# A helical minibinder against TorD, one trial at a time

A valine in a loop near the target's C-terminus sits at the centre of this site, with two of the binder's helices gathered around it. The target is the cytoplasmic chaperone TorD from Enterobacteriaceae, or possibly one domain of it, and the binder has 88 residues. All structures and effects on binding here are inferred by computation, not measured.

Target sequence: MTPEQLALSEAIETAGGQSELARKLTASSGKEVKQQQVWNWLNREKRPPIKQSQHIESVTGIPKERLRPDVFQKSTDPAA

Starting binder: SADDRSLIADAERMVRHLRDLLAKLNALVGEPDQREFEALSEVIRQDLAKLRKRAYRVKDPRDRREFLRDVREFARTRAALKRKKEAQ

A model of the two together, with the target as the first chain:
């Protein structure tokens, strides 16, 4: 498993499974997310879409920086 | 000053990251996935806003001007890539 896959797997577990994550993301984003899409992100894409990584963080607490380290960088400035 | 050194180091890290993100955005111009292009473009816009805010905290006016110039150049690059994507 890649680090991104591990982060997404933890998000799925936190949400209560792929179907539960899909339900919570649908509520968070206002667009339907199906369980099959979550399965594809984990197994085929091996990372969530950029926009969904922000919603996943919102509903699970798993940081978008772990889900998409290629796009999001951790801040090191505590005053920011 | 020590305060400026930390802010400058952070701003330099943000500049390098934005350069990398713009390269990724350029790579997406030729790809069919319009949603991922738009999502990355929006992340870049937000990161440019953060860099601009950081730049204004830098006390040395020469360093501040250089970071603000970087912000402007990156914003122009993003806009050009958006136009190129729309022409696809």
């Amino acid at each position: 498993m890649t680090p991104e896959q591990l982060a997404l797997s933890e998000a799925i577990e936190t949400a209560g499974g792929q179907s539960e994550l899909a339900r919570k993301l649908t509520a968070s984003s206002g667009k339907e997310v199906k369980q099959q899409q979550v399965w594809n992100w984990l197994n085929r894409e091996k990372r969530p879409p950029i926009k969904q990584s922000q919603h996943i963080e919102s509903v699970t607490g798993i940081p978008k920086e772990r889900l998409r380290p290629d796009v999001f960088q951790k801040s090191t400035d505590p005053a920011a | 000053s020590a305060d400026d050194r930390s802010l400058i180091a952070d701003a330099e890290r943000m500049v390098r990251h934005l350069r990398d993100l713009l390269a990724k955005l350029n790579a997406l111009v030729g790809e069919p996935d319009q949603r991922e292009f738009e999502a990355l473009s929006e992340v870049i816009r937000q990161d440019l806003a953060k860099l601009r805010k950081r730049a204004y905290r830098v006390k040395d006016p020469r360093d501040r001007r250089e970071f603000l110039r970087d912000v402007r150049e990156f914003a122009r690059t993003r806009a050009a890539l958006k136009r190129k994507k729309e022409a696809q």

That valine is target V71. Binder H17 hydrogen-bonds to its backbone, while binder L21, L40 and V43 lie against it. On one side, helix 2 of the binder covers target I50. On the other, helices 1 and 2 meet the target's tail around D77.

Each trial is made from and compared with the reference, the best design so far, which begins as the starting binder. Substitutions are always in the binder.

## The middle of the binding face

Trial 1 makes R13→M/L40→S, and predicted affinity falls sharply. In the reference, R13 on helix 1 hydrogen-bonds to target Q73, and L40 on helix 2 spans target I50 and V71. The variant cannot be placed reliably on the target. Methionine lacks arginine's hydrogen-bond donors and serine lacks leucine's nonpolar bulk, so either could be responsible.

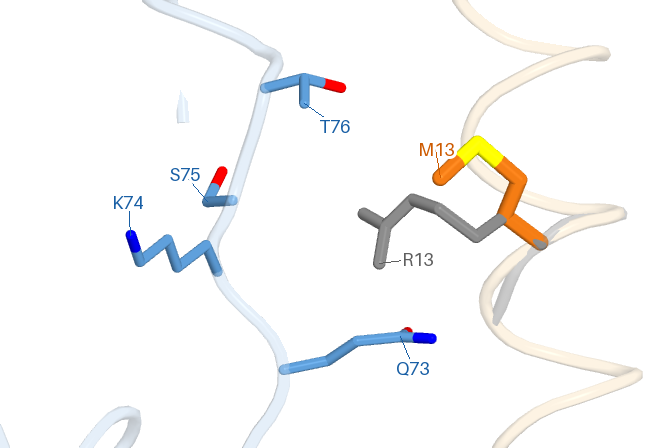
R13→M overlaid on the reference pose, with the old side chain gray, the new one orange and target Q73, K74, S75 and T76 blue. Throughout, dashed lines are the polar contacts of just the one model drawn; the description keeps to bonds found in a majority of the models.

In trial 2, Q46→F is predicted to be deleterious. Q46, on helix 2, has no consistent contact with the target, and the variant's binding mode is uncertain, so the contacts do not explain the loss.

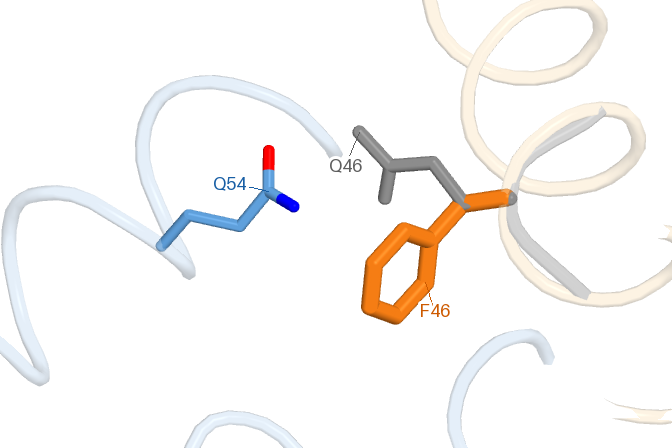
Q46→F overlaid on the reference pose, near target Q54.

## The target's tail and the hydrophobic patch

Trial 3, D10→Y/R54→V, gives a far better predicted binder and becomes the reference. D10 on helix 1 hydrogen-bonds to target T76 but puts a negative charge near target D77. Tyrosine instead lies along the target's tail from S75 to P78, and binder S6 now meets P78 too. On helix 2, V54 gives up the arginine's salt bridge and only grazes D77. Binder H17 also loses its packing against target V71, though it keeps the hydrogen bond. Trading a repelled carboxylate for a broad ring plausibly outweighs these losses, but the trial does not separate the two substitutions.

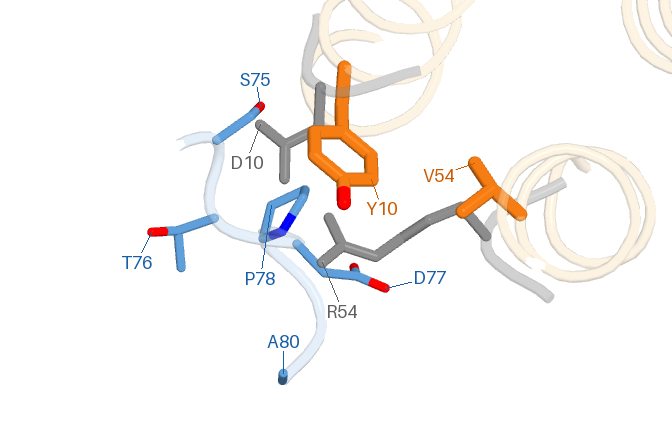
D10→Y/R54→V with target S75, T76, D77, P78 and A80.

With V43→I in trial 4, predicted affinity falls steeply. Both side chains touch target V71 and F72 from helix 2, but neighbouring binder L40 loses its contact with target I50. The extra carbon may crowd an already close fit.

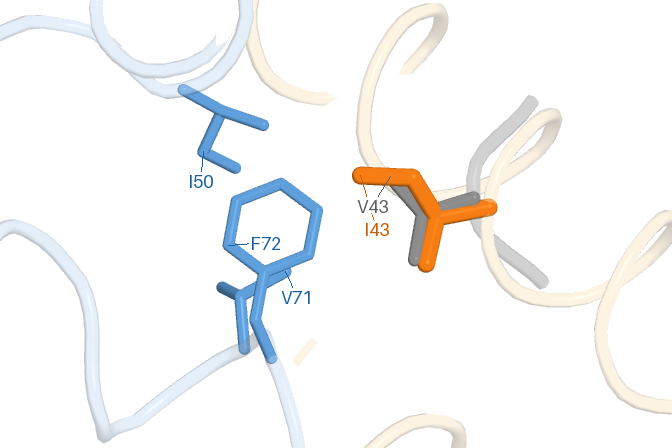
V43→I with target I50, V71 and F72.

Trial 5, E36→V, is expected to reduce affinity greatly. E36 on helix 2 rests against target I50, hydrogen-bonds to its backbone and forms a salt bridge with target R68. Valine can make neither polar interaction, which probably explains why no dependable complex emerges.

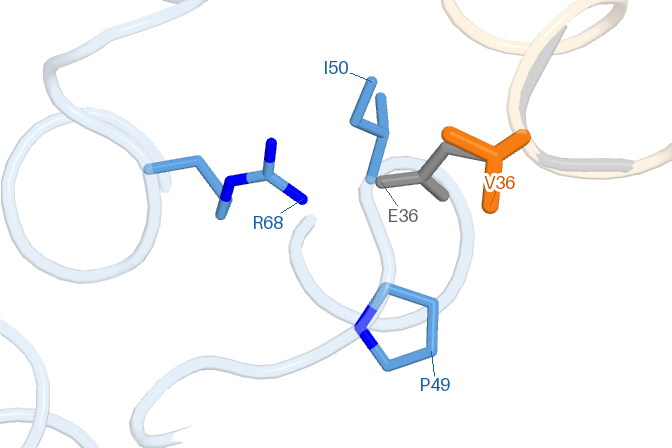
E36→V overlaid on the reference pose, with target P49, I50 and R68.

Y10→R, in trial 6, is predicted to be strongly deleterious. Arginine forms a salt bridge with target D77 but abandons the tyrosine's contacts with S75, T76 and P78, and binder S6 parts from P78. Covering the tail appears to matter more here than matching its charge.

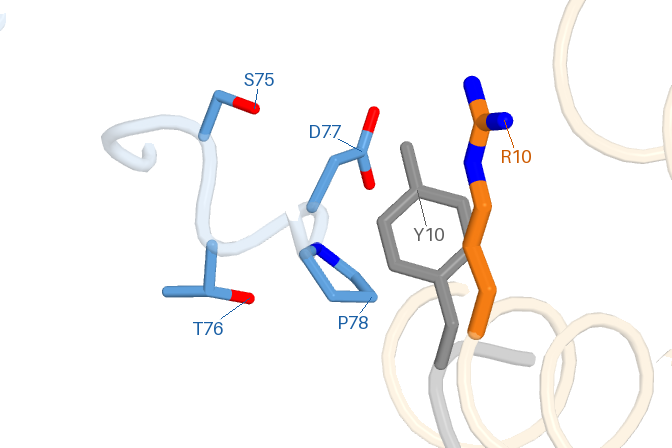
Y10→R beside target S75, T76, D77 and P78.

Trial 7 makes R57→Y, yielding a poorer predicted binder. R57 on helix 2 forms a salt bridge with target D77, whereas tyrosine finds no stable partner. The contact between binder S6 and target P78 also goes, suggesting that the bridge helps position the tail.

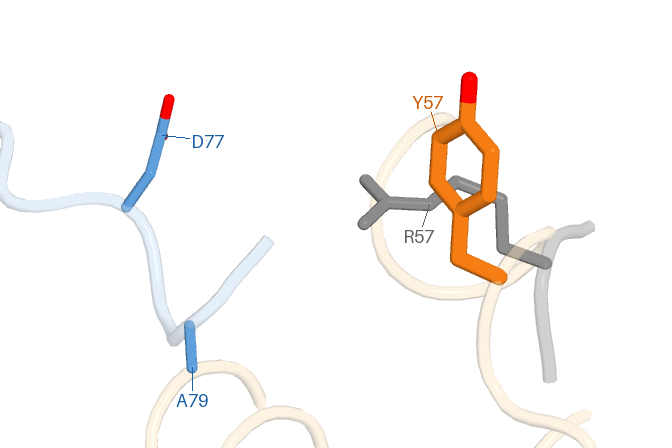
R57→Y with target D77 and A79.

In trial 8, Y10→T, predicted affinity falls by a wide margin. Threonine still touches target T76 and P78 but misses S75 and D77, and binder S6 again loses P78. It seems too small to stand in for the ring.

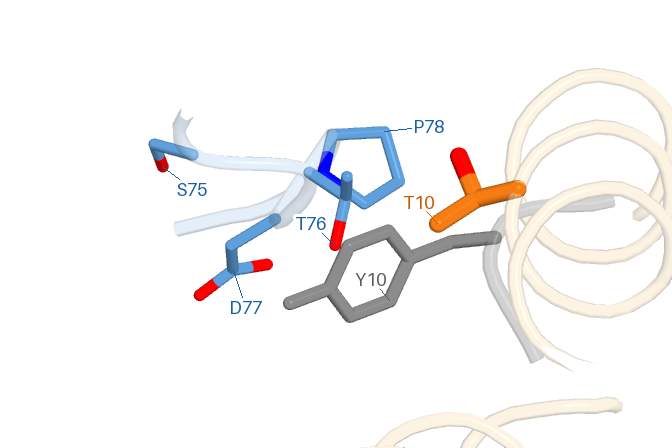
Y10→T beside target S75, T76, D77 and P78.

Trial 9 combines D20→H/E36→Y and is expected to reduce affinity severely. D20 on helix 1 only brushes target D70, while E36 makes the polar links to target I50 and R68. The variant has no trustworthy placement. Losing the glutamate would fit trial 5, though the histidine may contribute.

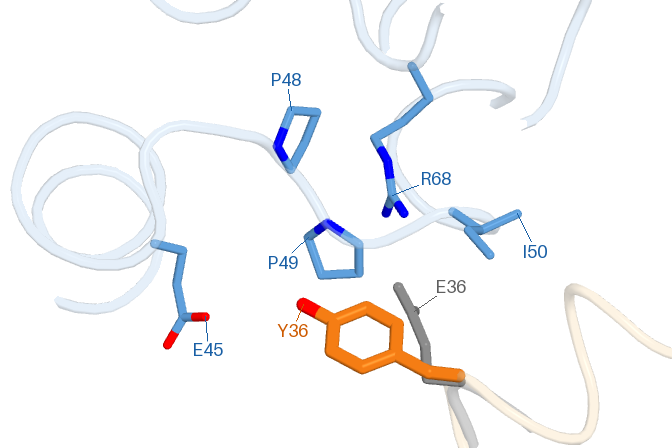
E36→Y overlaid on the reference pose, with target E45, P48, P49, I50 and R68.

Y10→L makes trial 10 a much poorer predicted binder. Of the tyrosine's contacts, leucine keeps only target P78, which binder S6 no longer touches. Hydrophobicity alone looks insufficient. Taken with arginine and threonine, this points to tyrosine's length and flat face as the features that suit the tail.

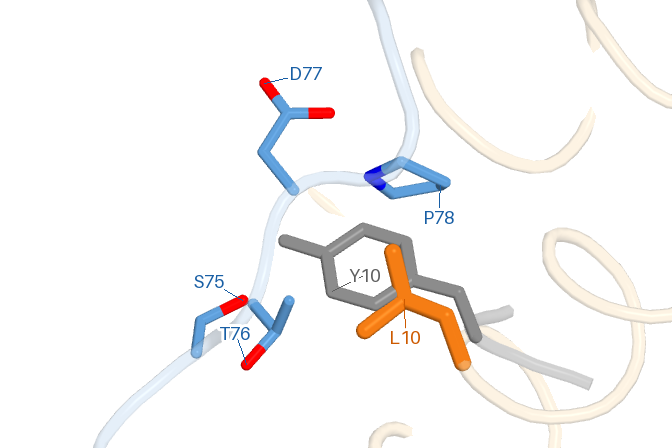
Y10→L beside target S75, T76, D77 and P78.

Trial 11, L21→S/V43→R, is predicted to be highly deleterious. In the reference, L21 on helix 1 and V43 on helix 2 both meet target V71, and V43 also touches target F72. How the variant would sit is unclear. Serine removes nonpolar surface and arginine brings a long, charged chain to a hydrophobic spot, so either or both could do the damage.

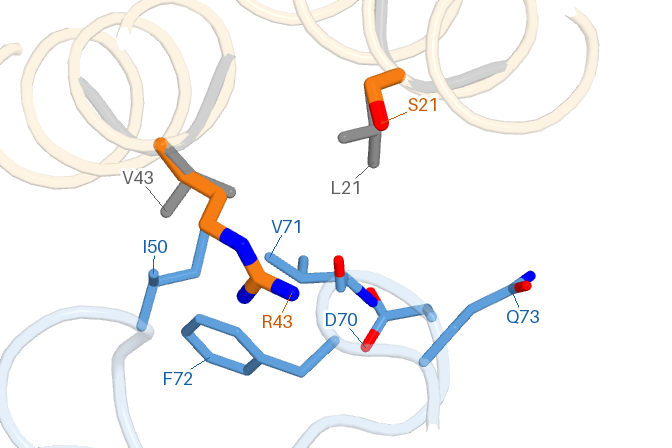
L21→S/V43→R overlaid on the reference pose, with target I50, D70, V71, F72 and Q73.

With L40→V in trial 12, predicted affinity falls. The shorter side chain hardly reaches target I50 and V71. Binder E36 also loses its hydrogen bond and packing with I50, and binder V43 loses V71. Binder K24 gains a salt bridge to target D70 but comes near the like charges of target R47 and R68. Leucine's reach may be what keeps this region aligned.

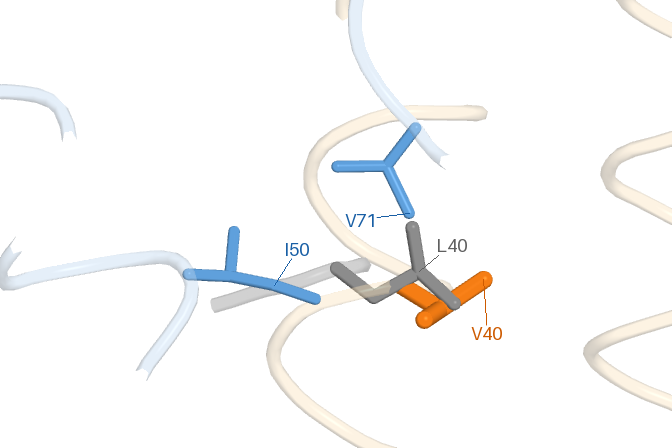
L40→V with target I50 and V71.

## Helix 3 and the rim of the interface

Trial 13, D63→A, is expected to enhance affinity and is carried forward as the reference. Neither residue at this helix 3 position has a lasting contact with the target, so the interface offers no explanation. Alanine favors helices more than aspartate does and might steady the binder's fold.

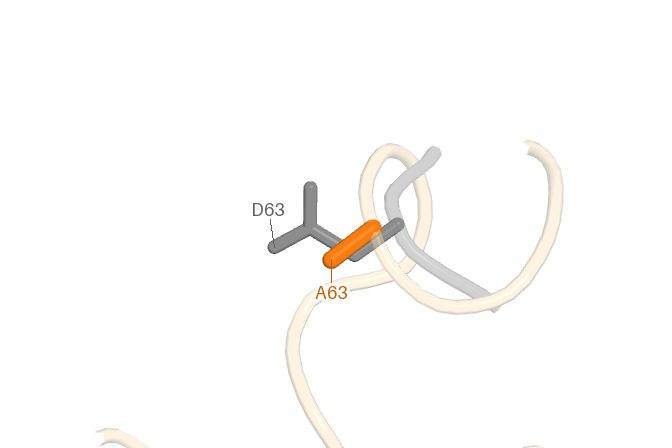
D63→A, with no target residue close enough to draw.

In trial 14, K24→R produces a far poorer predicted binder. K24 on helix 1 lies against target D70, whereas the variant settles into no convincing pose. The charge is unchanged, so the bulkier guanidinium group may fit badly here, perhaps because target R47 and R68 are nearby.

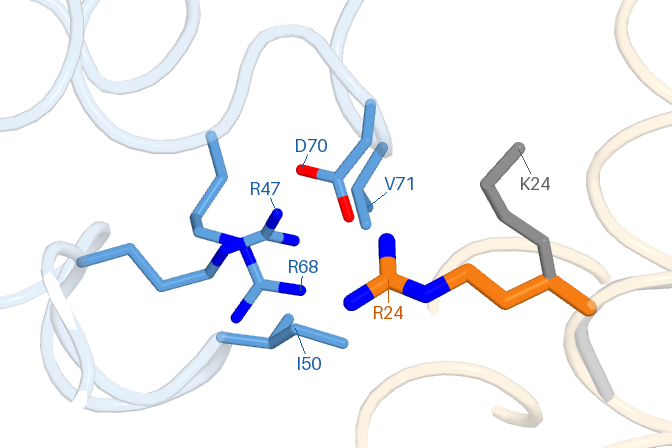
K24→R overlaid on the reference pose, with target R47, I50, R68, D70 and V71.

Trial 15 makes R35→E, and predicted affinity rises. R35 on helix 2 holds a positive charge close to target K31, and glutamate turns that likely repulsion into a salt bridge. This variant becomes the reference.

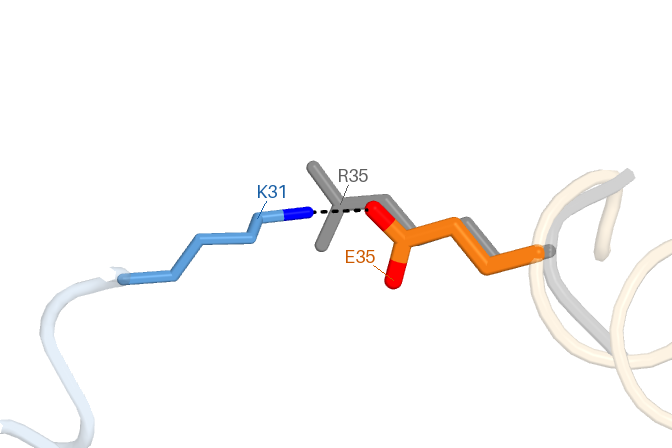
R35→E with target K31.

K24→L, in trial 16, is predicted to be strongly deleterious. Leucine only skims target D70 and V71, where lysine lies firmly against D70. New contacts from binder E35 to target K51 and from binder E36 to target P49 do not compensate. Together with trial 14, this suggests that the position needs both lysine's slim shape and its charge.

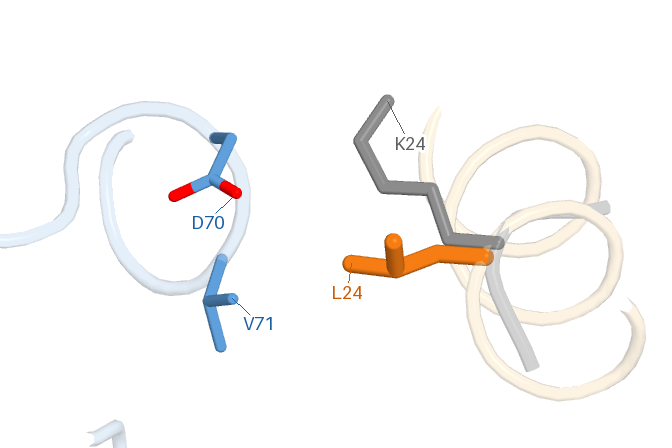
K24→L with target D70 and V71.

Trial 17, L21→P, is expected to reduce affinity. Proline keeps little of leucine's contact with target V71, although binder K24 gains a salt bridge to target D70. The lost packing is a likely cause, and proline, which has no backbone NH, may also distort helix 1.

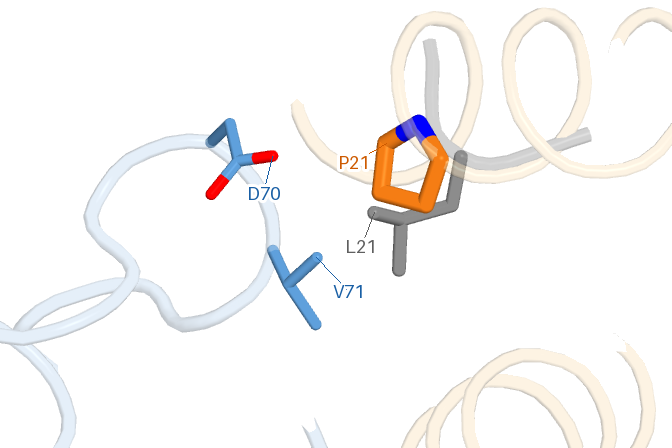
L21→P with target D70 and V71.

With R13→Y/E35→Y in trial 18, predicted affinity falls sharply. R13 has only marginal contact with target Q73 and S75 in this reference, while Y13 rests against both and hydrogen-bonds to Q73. Y35 touches target K51 but forfeits the salt bridge to target K31. That loss may outweigh the added packing, though neither substitution is tested alone.

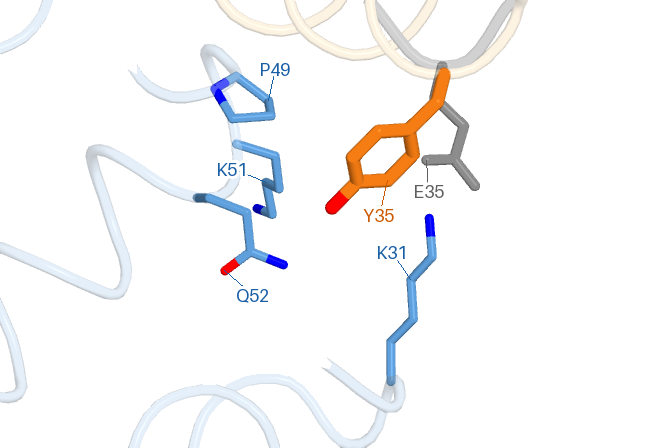
R13→Y/E35→Y, with target K31, P49, K51 and Q52 drawn.

## The interface as a whole

The best design is the variant from trial 15. It carries D10→Y/R35→E/R54→V/D63→A and is a far better predicted binder than the start, with a confidently modelled interface.

Final binder: SADDRSLIAYAERMVRHLRDLLAKLNALVGEPDQEEFEALSEVIRQDLAKLRKVAYRVKDPRARREFLRDVREFARTRAALKRKKEAQ

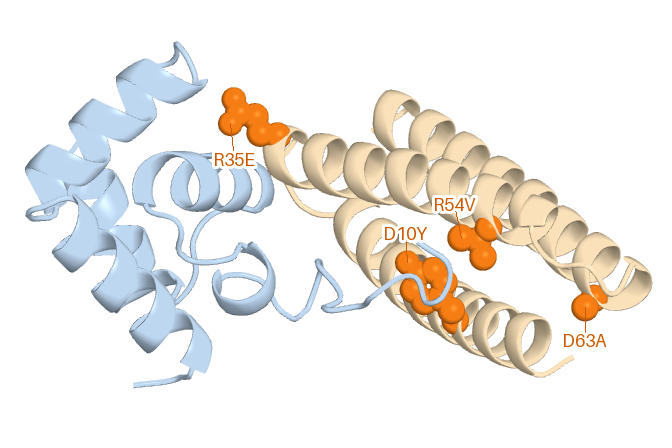
The final complex, with the target pale blue, the binder pale orange and the side chains that differ from the start as orange spheres.

At the centre, the predictions favor a closely fitted nonpolar surface over target I50, V71 and F72, built from binder L21, A39, L40 and V43. Polar contacts flank it: binder H17 bonds to the backbone of target V71, and a glutamate at binder position 36 engages both the backbone of target I50 and the charge of target R68.

Along the target's tail, they favor tyrosine at binder position 10 to cover S75 to P78, and arginine at 57 to pair with D77. At the rim, they favor lysine at 24 beside target D70 and glutamate at 35 opposite target K31. Away from the interface, alanine is preferred to aspartate at 63.

The predictions argue against enlarging binder V43, shortening L40, putting proline at 21, or giving up the charged side chains at 24, 36 and 57. Like charges facing each other across the interface are also best avoided. Even conservative substitutions such as V43→I and K24→R are expected to cost a great deal of affinity, so side chains here need to match the site in shape as well as in chemistry.